Side-chain changes in a nanobody against a bacterial N-acetyltransferase

The target, probable N-acetyltransferase 14: MDLLLLADPSEKLIAQYLRRGDCYVAKTEDGDFVGVYVLLPTRPDTAELVNVAVDERHQGNGIGKALVLHAIDTARREGYRTIEAGTGNSSVGQLALYQKCGFRIVGVDLDFFARHYDEPIFENGIRCRDMIRMSQDL

The starting nanobody: EVQLQESGGGLVQAGGSLRLSCAASGSLFPDALFGWYRQAPGKQREVVAVITSRGGAKYVDSVKGRFTISRDNAKNTVYLQMNSLKPEDTAVYYCNVQQPYLSDNGEWGKGTLVTVSS

Predicted structure:
């Protein structure tokens, strides 16, 4: 899937994706930073979408979806059979985004964040405790 | 919450070198992505270099061969070694960290000024 062919708001903003190692940086036509994602190989046929971030000046414009779709297409083009992602139970917007992009919930690692952090983390008024593990066949 | 503190900026003659440091404090995942960005007066902020948790580093073309990004995961510190500096490298340099798994999990440092005189 070529993100540049989609008729959504991100097509007006993202002019290019630049690969920086395992990192992909999206920029405007004027070269302004828009967002970034990291796609790491975890197993021979599996990649993980580890970081997805949109510059706060550009949030709310569909950029997150464009980054995730681009990552999926990148993983498919590079020959992976599976793309994985994880998100906290409290990150309800990200959970919705990944599902809209074709990810399915495949597991839950209970207390993942409690085991890895001494301080509680809260998002959306929800304590972040569990890792929601997601994947998509490519 | 993560906080970033840059240091090492200053005034340097063209052809000179500087080393920037960015110390991260707070709760960091091992898979945190670090980067250096810069913004020259009147220009947009641009990526300079990024480094993954596995040490994979990438650079914008204008700094390849001159700049080196590195990280010390034990100290949660990222460095930018800047060699063969040119006047066009003059900018405020910002450290950025992006953490995995959570929606709004990125932080910026306050920046450190680098001025390269001819």
């Amino acid at each position: 899937m070529d993100l540049l062919l989609l008729a959504d708001p991100s097509e007006k903003l993202i002019a290019q994706y630049l690969r920086r190692g395992d990192c992909y940086v999206a920029k405007t036509e004027d070269g302004d930073f828009v967002g970034v994602y990291v796609l790491l190989p975890t197993r021979p046929d599996t990649a993980e979408l580890v970081n997805v971030a949109v510059d706060e000046r550009h949030q709310g414009n569909g950029i997150g979806k464009a980054l995730v779709l681009h990552a999926i297409d990148t993983a498919r083009r590079e020959g992976y059979r599976t793309i994985e992602a994880g998100t906290g139970n409290s990150s309800v917007g990200q959970l919705a985004l990944y599902q809209k992009c074709g990810f399915r919930i495949v597991g839950v690692d209970l207390d993942f964040f409690a085991r890895h952090y001494d301080e509680p983390i809260f998002e959306n008024g929800i304590r972040c405790r569990d890792m929601i593990r997601m994947s998509q066949d490519l | 919450e993560v906080q970033l503190q840059e240091s090492g900026g200053g005034l340097v003659q063209a052809g000179g070198s500087l080393r920037l440091s960015c110390a991260a404090s707070g709760s960091l995942f091992p898979d945190a992505l670090f980067g250096w960005y810069r913004q020259a007066p009147g220009k947009q902020r641009e990526v300079v270099a990024v480094i993954t948790s596995r040490g994979g580093a990438k650079y914008v073309d204008s700094v390849k061969g001159r700049f080196t990004i590195s990280r010390d995961n034990a100290k949660n510190t990222v460095y930018l070694q800047m060699n063969s500096l040119k006047p066009e490298d003059t900018a405020v340099y910002y450290c950025n960290v992006q953490q995995p798994y959570l929606s709004d999990n990125g932080e910026w440092g306050k920046g450190t000024l680098v001025t390269v005189s001819s």

The site spans target strands bearing C23, V38, V50 and N51, a helix bearing F112 and F113, and a loop running through Y117, I121 and E123. The binder's CDR1 lies against the two phenylalanines and Y117, CDR2 sits near C23, and CDR3 reaches from the strands to the loop.

Both chains are numbered sequentially, without an antibody numbering scheme. All structures and effects on binding are computed, not measured. Each candidate is built on and compared with the reference, the best design so far.

1. L102T changes a CDR3 leucine that rests against target F113, I121 and E123. The change is predicted to be harmful and is dropped. No reliable pose emerges, but threonine is probably too short and polar to cover this largely nonpolar patch.

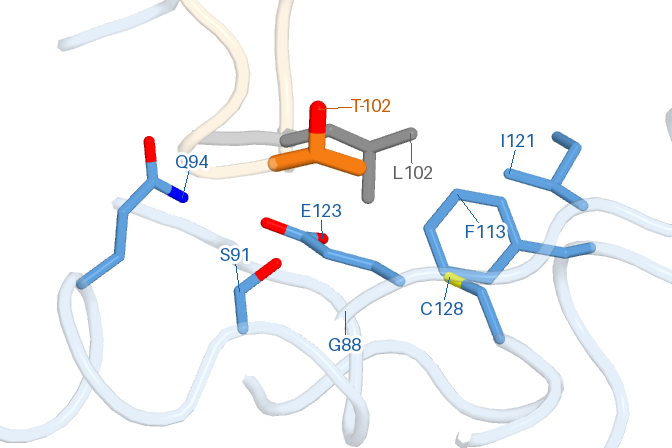
L102T near target F113, I121 and E123, with the old side chain gray, the new one orange and target residues blue. In every panel, a dashed line is a polar contact in that particular model; the description keeps to bonds found in a majority of the models.

2. F29Y/Y59L/P100R alters all three CDRs. F29 lies against target F112, F113 and Y117, Y59 grazes target R20, and P100 meets target V50. The modelled interaction gets weaker, so the reference stands. The new contacts are uncertain. Losing proline's rigidity may matter, though no change is isolated.

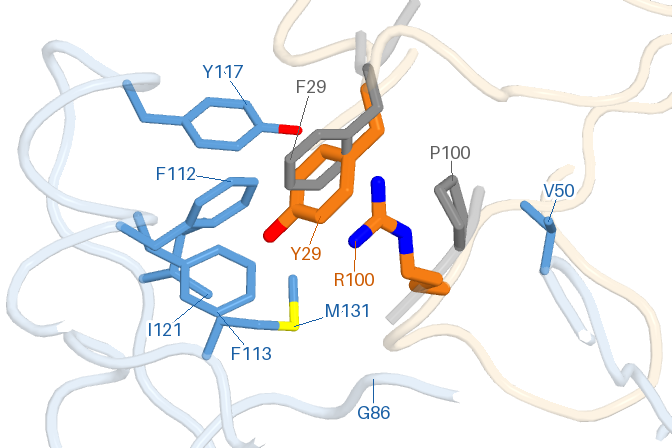
P100R and F29Y, overlaid on the reference pose, near target V50, F112 and Y117.

3. F29H/G56S replaces the same CDR1 phenylalanine and a CDR2 glycine with no steady contact. This candidate is a better predicted binder and becomes the reference. H29 keeps target F112 and Y117 but leaves F113, S56 brushes target D22, and binder Y101 gains a hydrogen bond to target E48. That bond may contribute, and either change could be responsible.

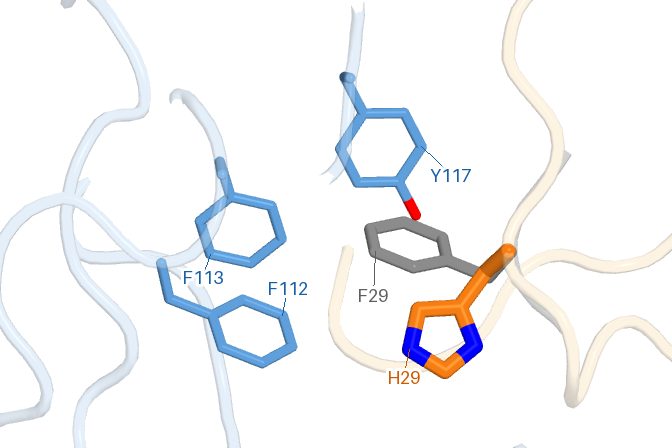
F29H beside target F112, F113 and Y117.

4. T52D/P100E/Y101S changes T52, at the edge of target C23 and V38, along with the CDR3 proline and its neighbour. Y101 hydrogen-bonds to target E48, nestles against G86, F112, F113 and M131, and bonds through its backbone to G88 and Q94. The modelled interaction gets much weaker, and the candidate is discarded. Its placement is unresolved, but removing so well connected a ring is a plausible cause.

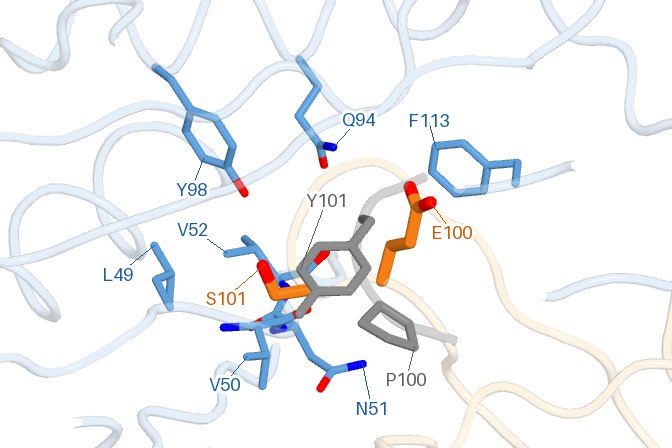
Y101S and P100E, overlaid on the reference pose, near target V50, Q94 and F113.

5. T52Y alone enlarges the CDR2 threonine that lightly touches target C23 and V38. The result is a poorer predicted binder and is not kept. No dependable pose shows why; there may be too little room for a ring against these strands.

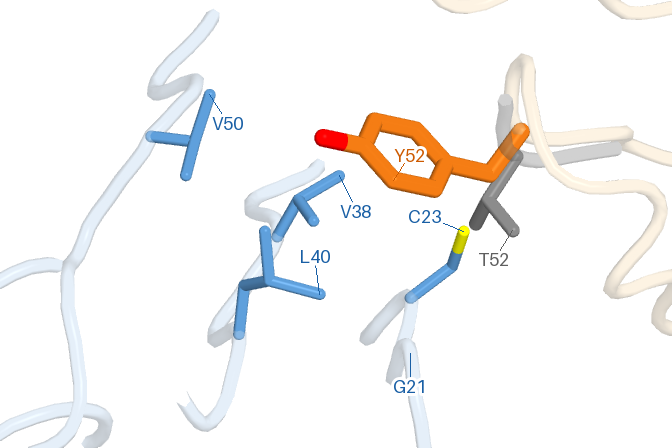
T52Y near target C23, V38 and L40.

6. Y101W puts a larger aromatic in place of the tyrosine bonded to target E48. It is predicted to be very harmful, and tyrosine stays. The complex cannot be modelled with confidence. Tryptophan is wider and lacks the hydroxyl, which suggests that this position needs a particular fit beyond aromatic character.

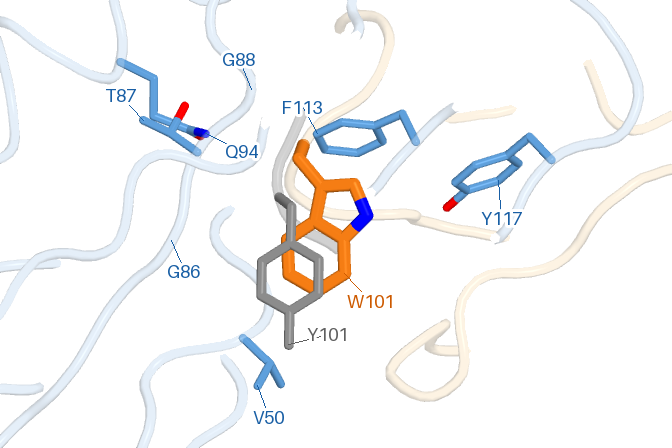
Y101W, overlaid on the reference pose, among target V50, G86, G88 and F113.

7. K58H replaces a CDR2 lysine that hydrogen-bonds to the backbone of target C23. The modelled interaction gets much stronger, making this the reference. H58 lies against target V25 and F33, where a compact ring probably fits better than a flexible, charged chain. Elsewhere, binder Q44, T52 and R54 gain contact with target R57, V38 and D22 respectively, while binder L33 leaves target V36 and V38, and binder Y37 leaves target F33.

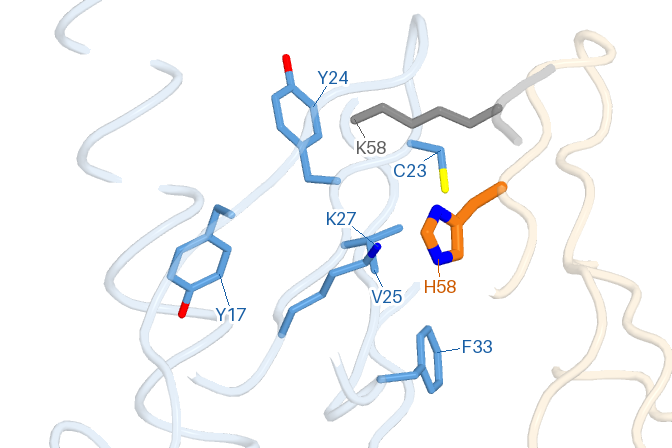
K58H beside target C23, V25 and F33.

8. L102Y/S103L changes adjacent CDR3 residues. L102 covers target F113, I121 and E123, while S103 hydrogen-bonds to target S91 and E123 and touches Q94. The pair gives a much poorer predicted binder and is set aside. Y102 retains only target I121, and L103 makes glancing contacts without those bonds. Both side chains may be too bulky here.

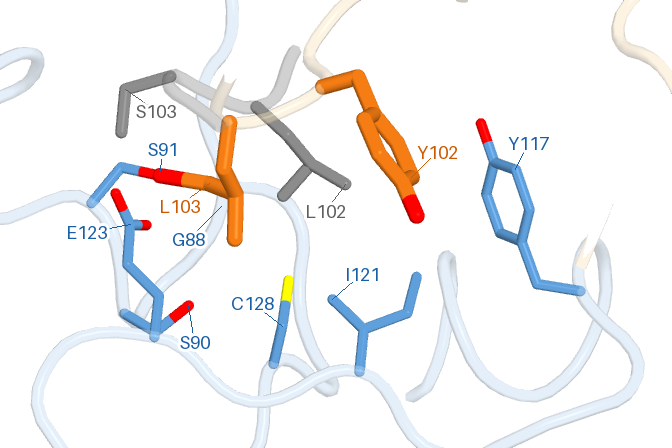
L102Y and S103L near target S91, I121 and E123.

9. S53G/Q98N/Q99L changes a CDR2 serine without steady contacts and two CDR3 glutamines. Q98 touches target A53 and bonds through its backbone to N51; Q99 skims target N51 and Y117. The combination is predicted to be helpful and becomes the reference. G53 stays free, N98 loosens its contacts, and L99 settles against target Y117, as does binder L28 in place of S27. Binder E1 gains a backbone hydrogen bond with target P120. Nonpolar cover for the target's Y117 may explain the gain, although the changes are not separated.

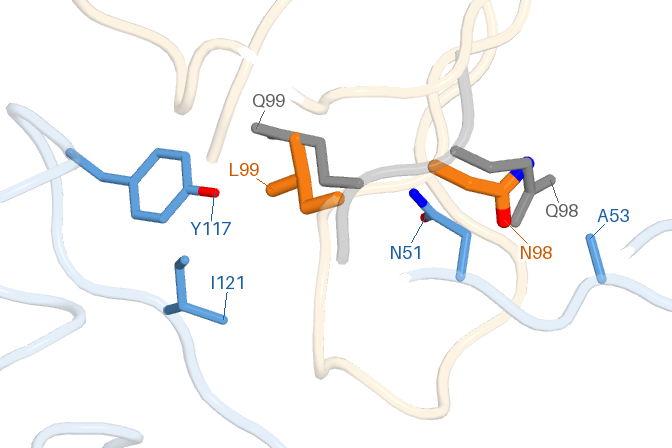
Q98N and Q99L near target N51, A53 and Y117.

10. D104T neutralizes a CDR3 aspartate whose backbone bonds to the similarly charged target E123. The change is predicted to be harmless but offers no clear gain, so D104 remains. T104 keeps the bond and rests against the glutamate. Repulsion between the two acids apparently costs little.

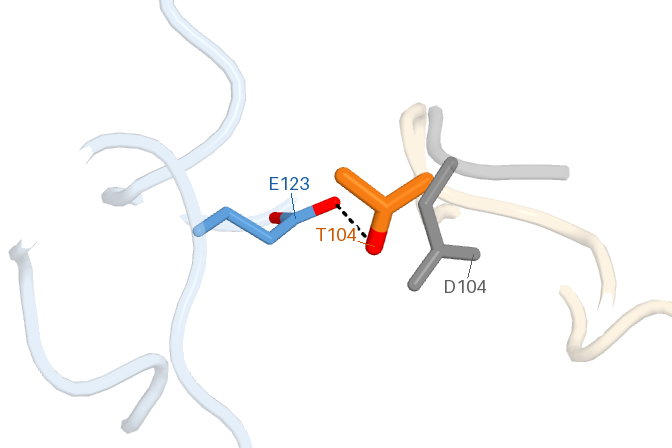
D104T beside target E123.

11. N98V/Y101N replaces an asparagine in faint contact with target N51 and A53, and the tyrosine seated among target E48, V50, G86, F112 and M131. Predicted binding is much poorer, leaving the reference in place. No trustworthy pose results, but asparagine seems unlikely to fill the ring's space.

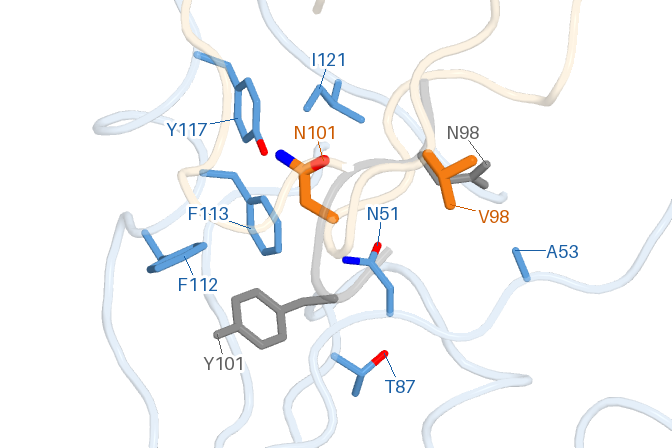
Y101N and N98V, overlaid on the reference pose, near target N51, A53 and F112.

12. H58L/N98L replaces the histidine on target V25 and F33, and the same lightly engaged asparagine. The modelled interaction gets much weaker, and neither change is kept. L58 reaches target R20, C23, V25 and F33, and L98 meets target A53. These broader contacts do not explain the loss.

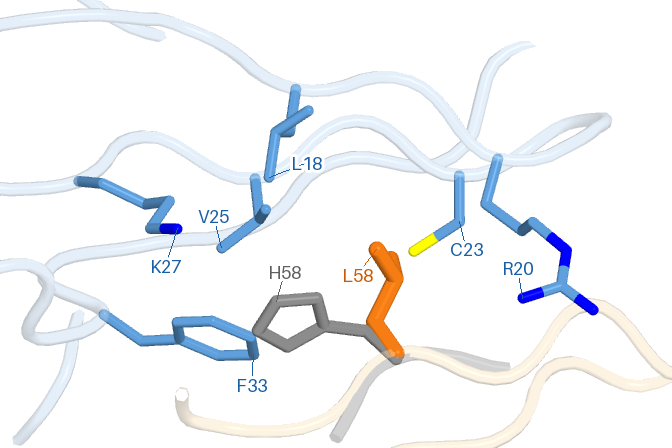
H58L among target R20, C23, V25 and F33.

13. N98L alone changes the asparagine beside target N51 and A53. It is predicted to be harmful and is dropped. L98 presses on target N51, but binder L28 loses target Y117, and binder H29 loses target F112 and H116, perhaps because CDR1 shifts. The loss is smaller than in candidate 12, suggesting that H58L adds harm there.

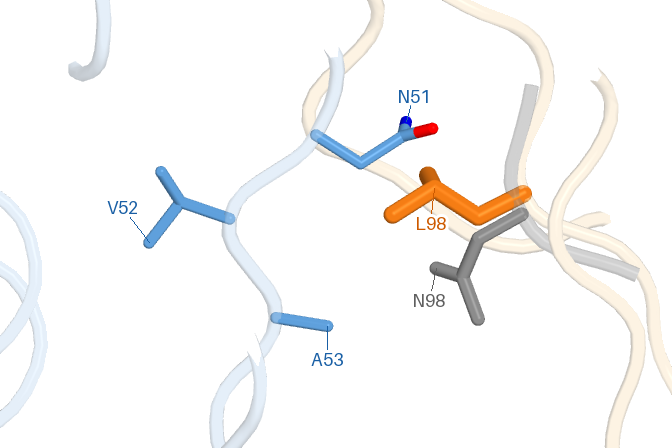
N98L beside target N51, V52 and A53.

14. Y101M/S103L removes the tyrosine bonded to target E48 and the serine bonded to target S91 and E123. This is a much poorer predicted binder, and the reference holds. M101 only grazes its surroundings, L103 engages just target Q94, and binder E1, L28 and D104 also lose contacts. The two nonpolar replacements probably cannot secure CDR3 as the hydroxyl-bearing residues do.

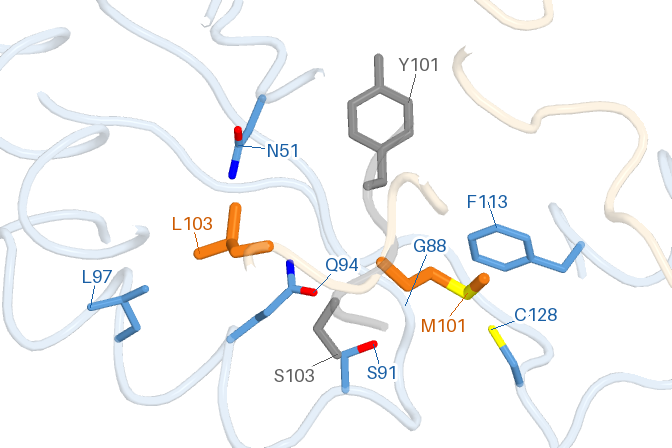
Y101M and S103L near target G88, S91, Q94 and F113.

15. L99S/Y101R/N105S changes CDR3 residues whose target partners include Y117, E48 and Q59 respectively. Together the changes are predicted to be very harmful, and none is retained. The pose is uncertain. Arginine could in principle pair with the glutamate, but lost packing at binder positions 99 and 101 may outweigh any attraction.

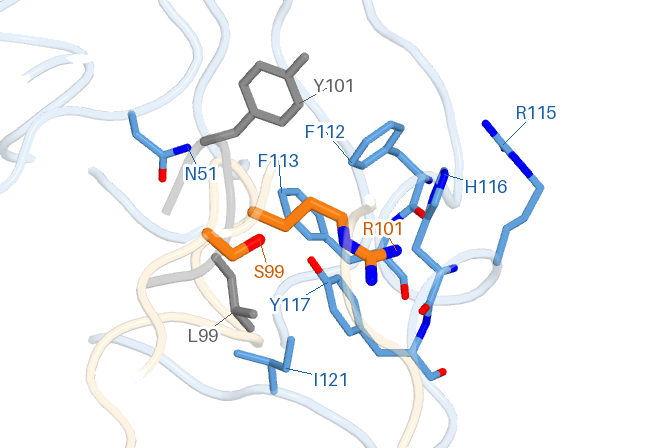
Y101R and L99S, overlaid on the reference pose, near target F112, F113 and Y117.

16. S27E/L33Y/L102N alters CDR1 and CDR3. S27 bonds through its backbone to target D118, L33 touches target N51, and L102 covers target F113, I121 and E123. The modelled interaction gets much weaker, and the candidate is discarded. Its contacts cannot be assigned reliably. A polar residue at 102 may be costly, as in candidate 1, though the CDR1 changes could contribute.

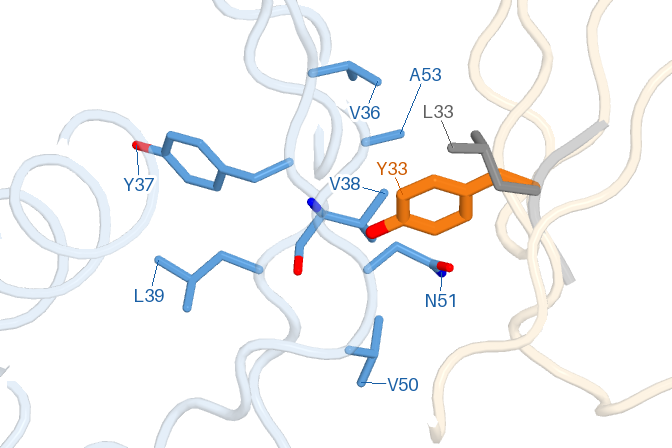
L33Y, overlaid on the reference pose, near target V36, V38 and N51.

The best design is candidate 9, a much better predicted binder than the start, with a confidently modelled interface. It carries F29H/S53G/G56S/K58H/Q98N/Q99L.

Its sequence: EVQLQESGGGLVQAGGSLRLSCAASGSLHPDALFGWYRQAPGKQREVVAVITGRGSAHYVDSVKGRFTISRDNAKNTVYLQMNSLKPEDTAVYYCNVNLPYLSDNGEWGKGTLVTVSS

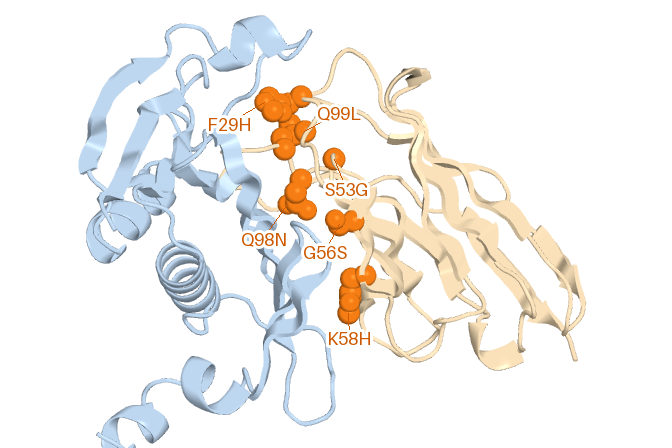
The final complex, with the target pale blue, the binder pale orange and side chains that differ from the start shown as orange spheres.

Against this target, the predictions favor an interface centred on CDR3. They prefer tyrosine at binder position 101, combining ring packing with a hydrogen bond to target E48, and leucine at 102, over target F113 and I121. A small hydrogen-bonding residue appears to suit 103, and leucine at 99 covers target Y117, though both inferences rest on combined changes.

Outside CDR3, histidine at binder position 58, against target V25 and F33, gives the clearest single predicted gain. Binder H29, on target F112 and H116, and binder S56, finally hydrogen-bonded to target R20 and D22, are favored as a pair.

The predictions disfavor replacing binder Y101, even with another aromatic, and placing a short polar residue at 102, tyrosine at 52 or leucine at 98. Neutralizing position 104 is tolerated, but neither removing a like charge nor adding contacts guarantees stronger modelled binding.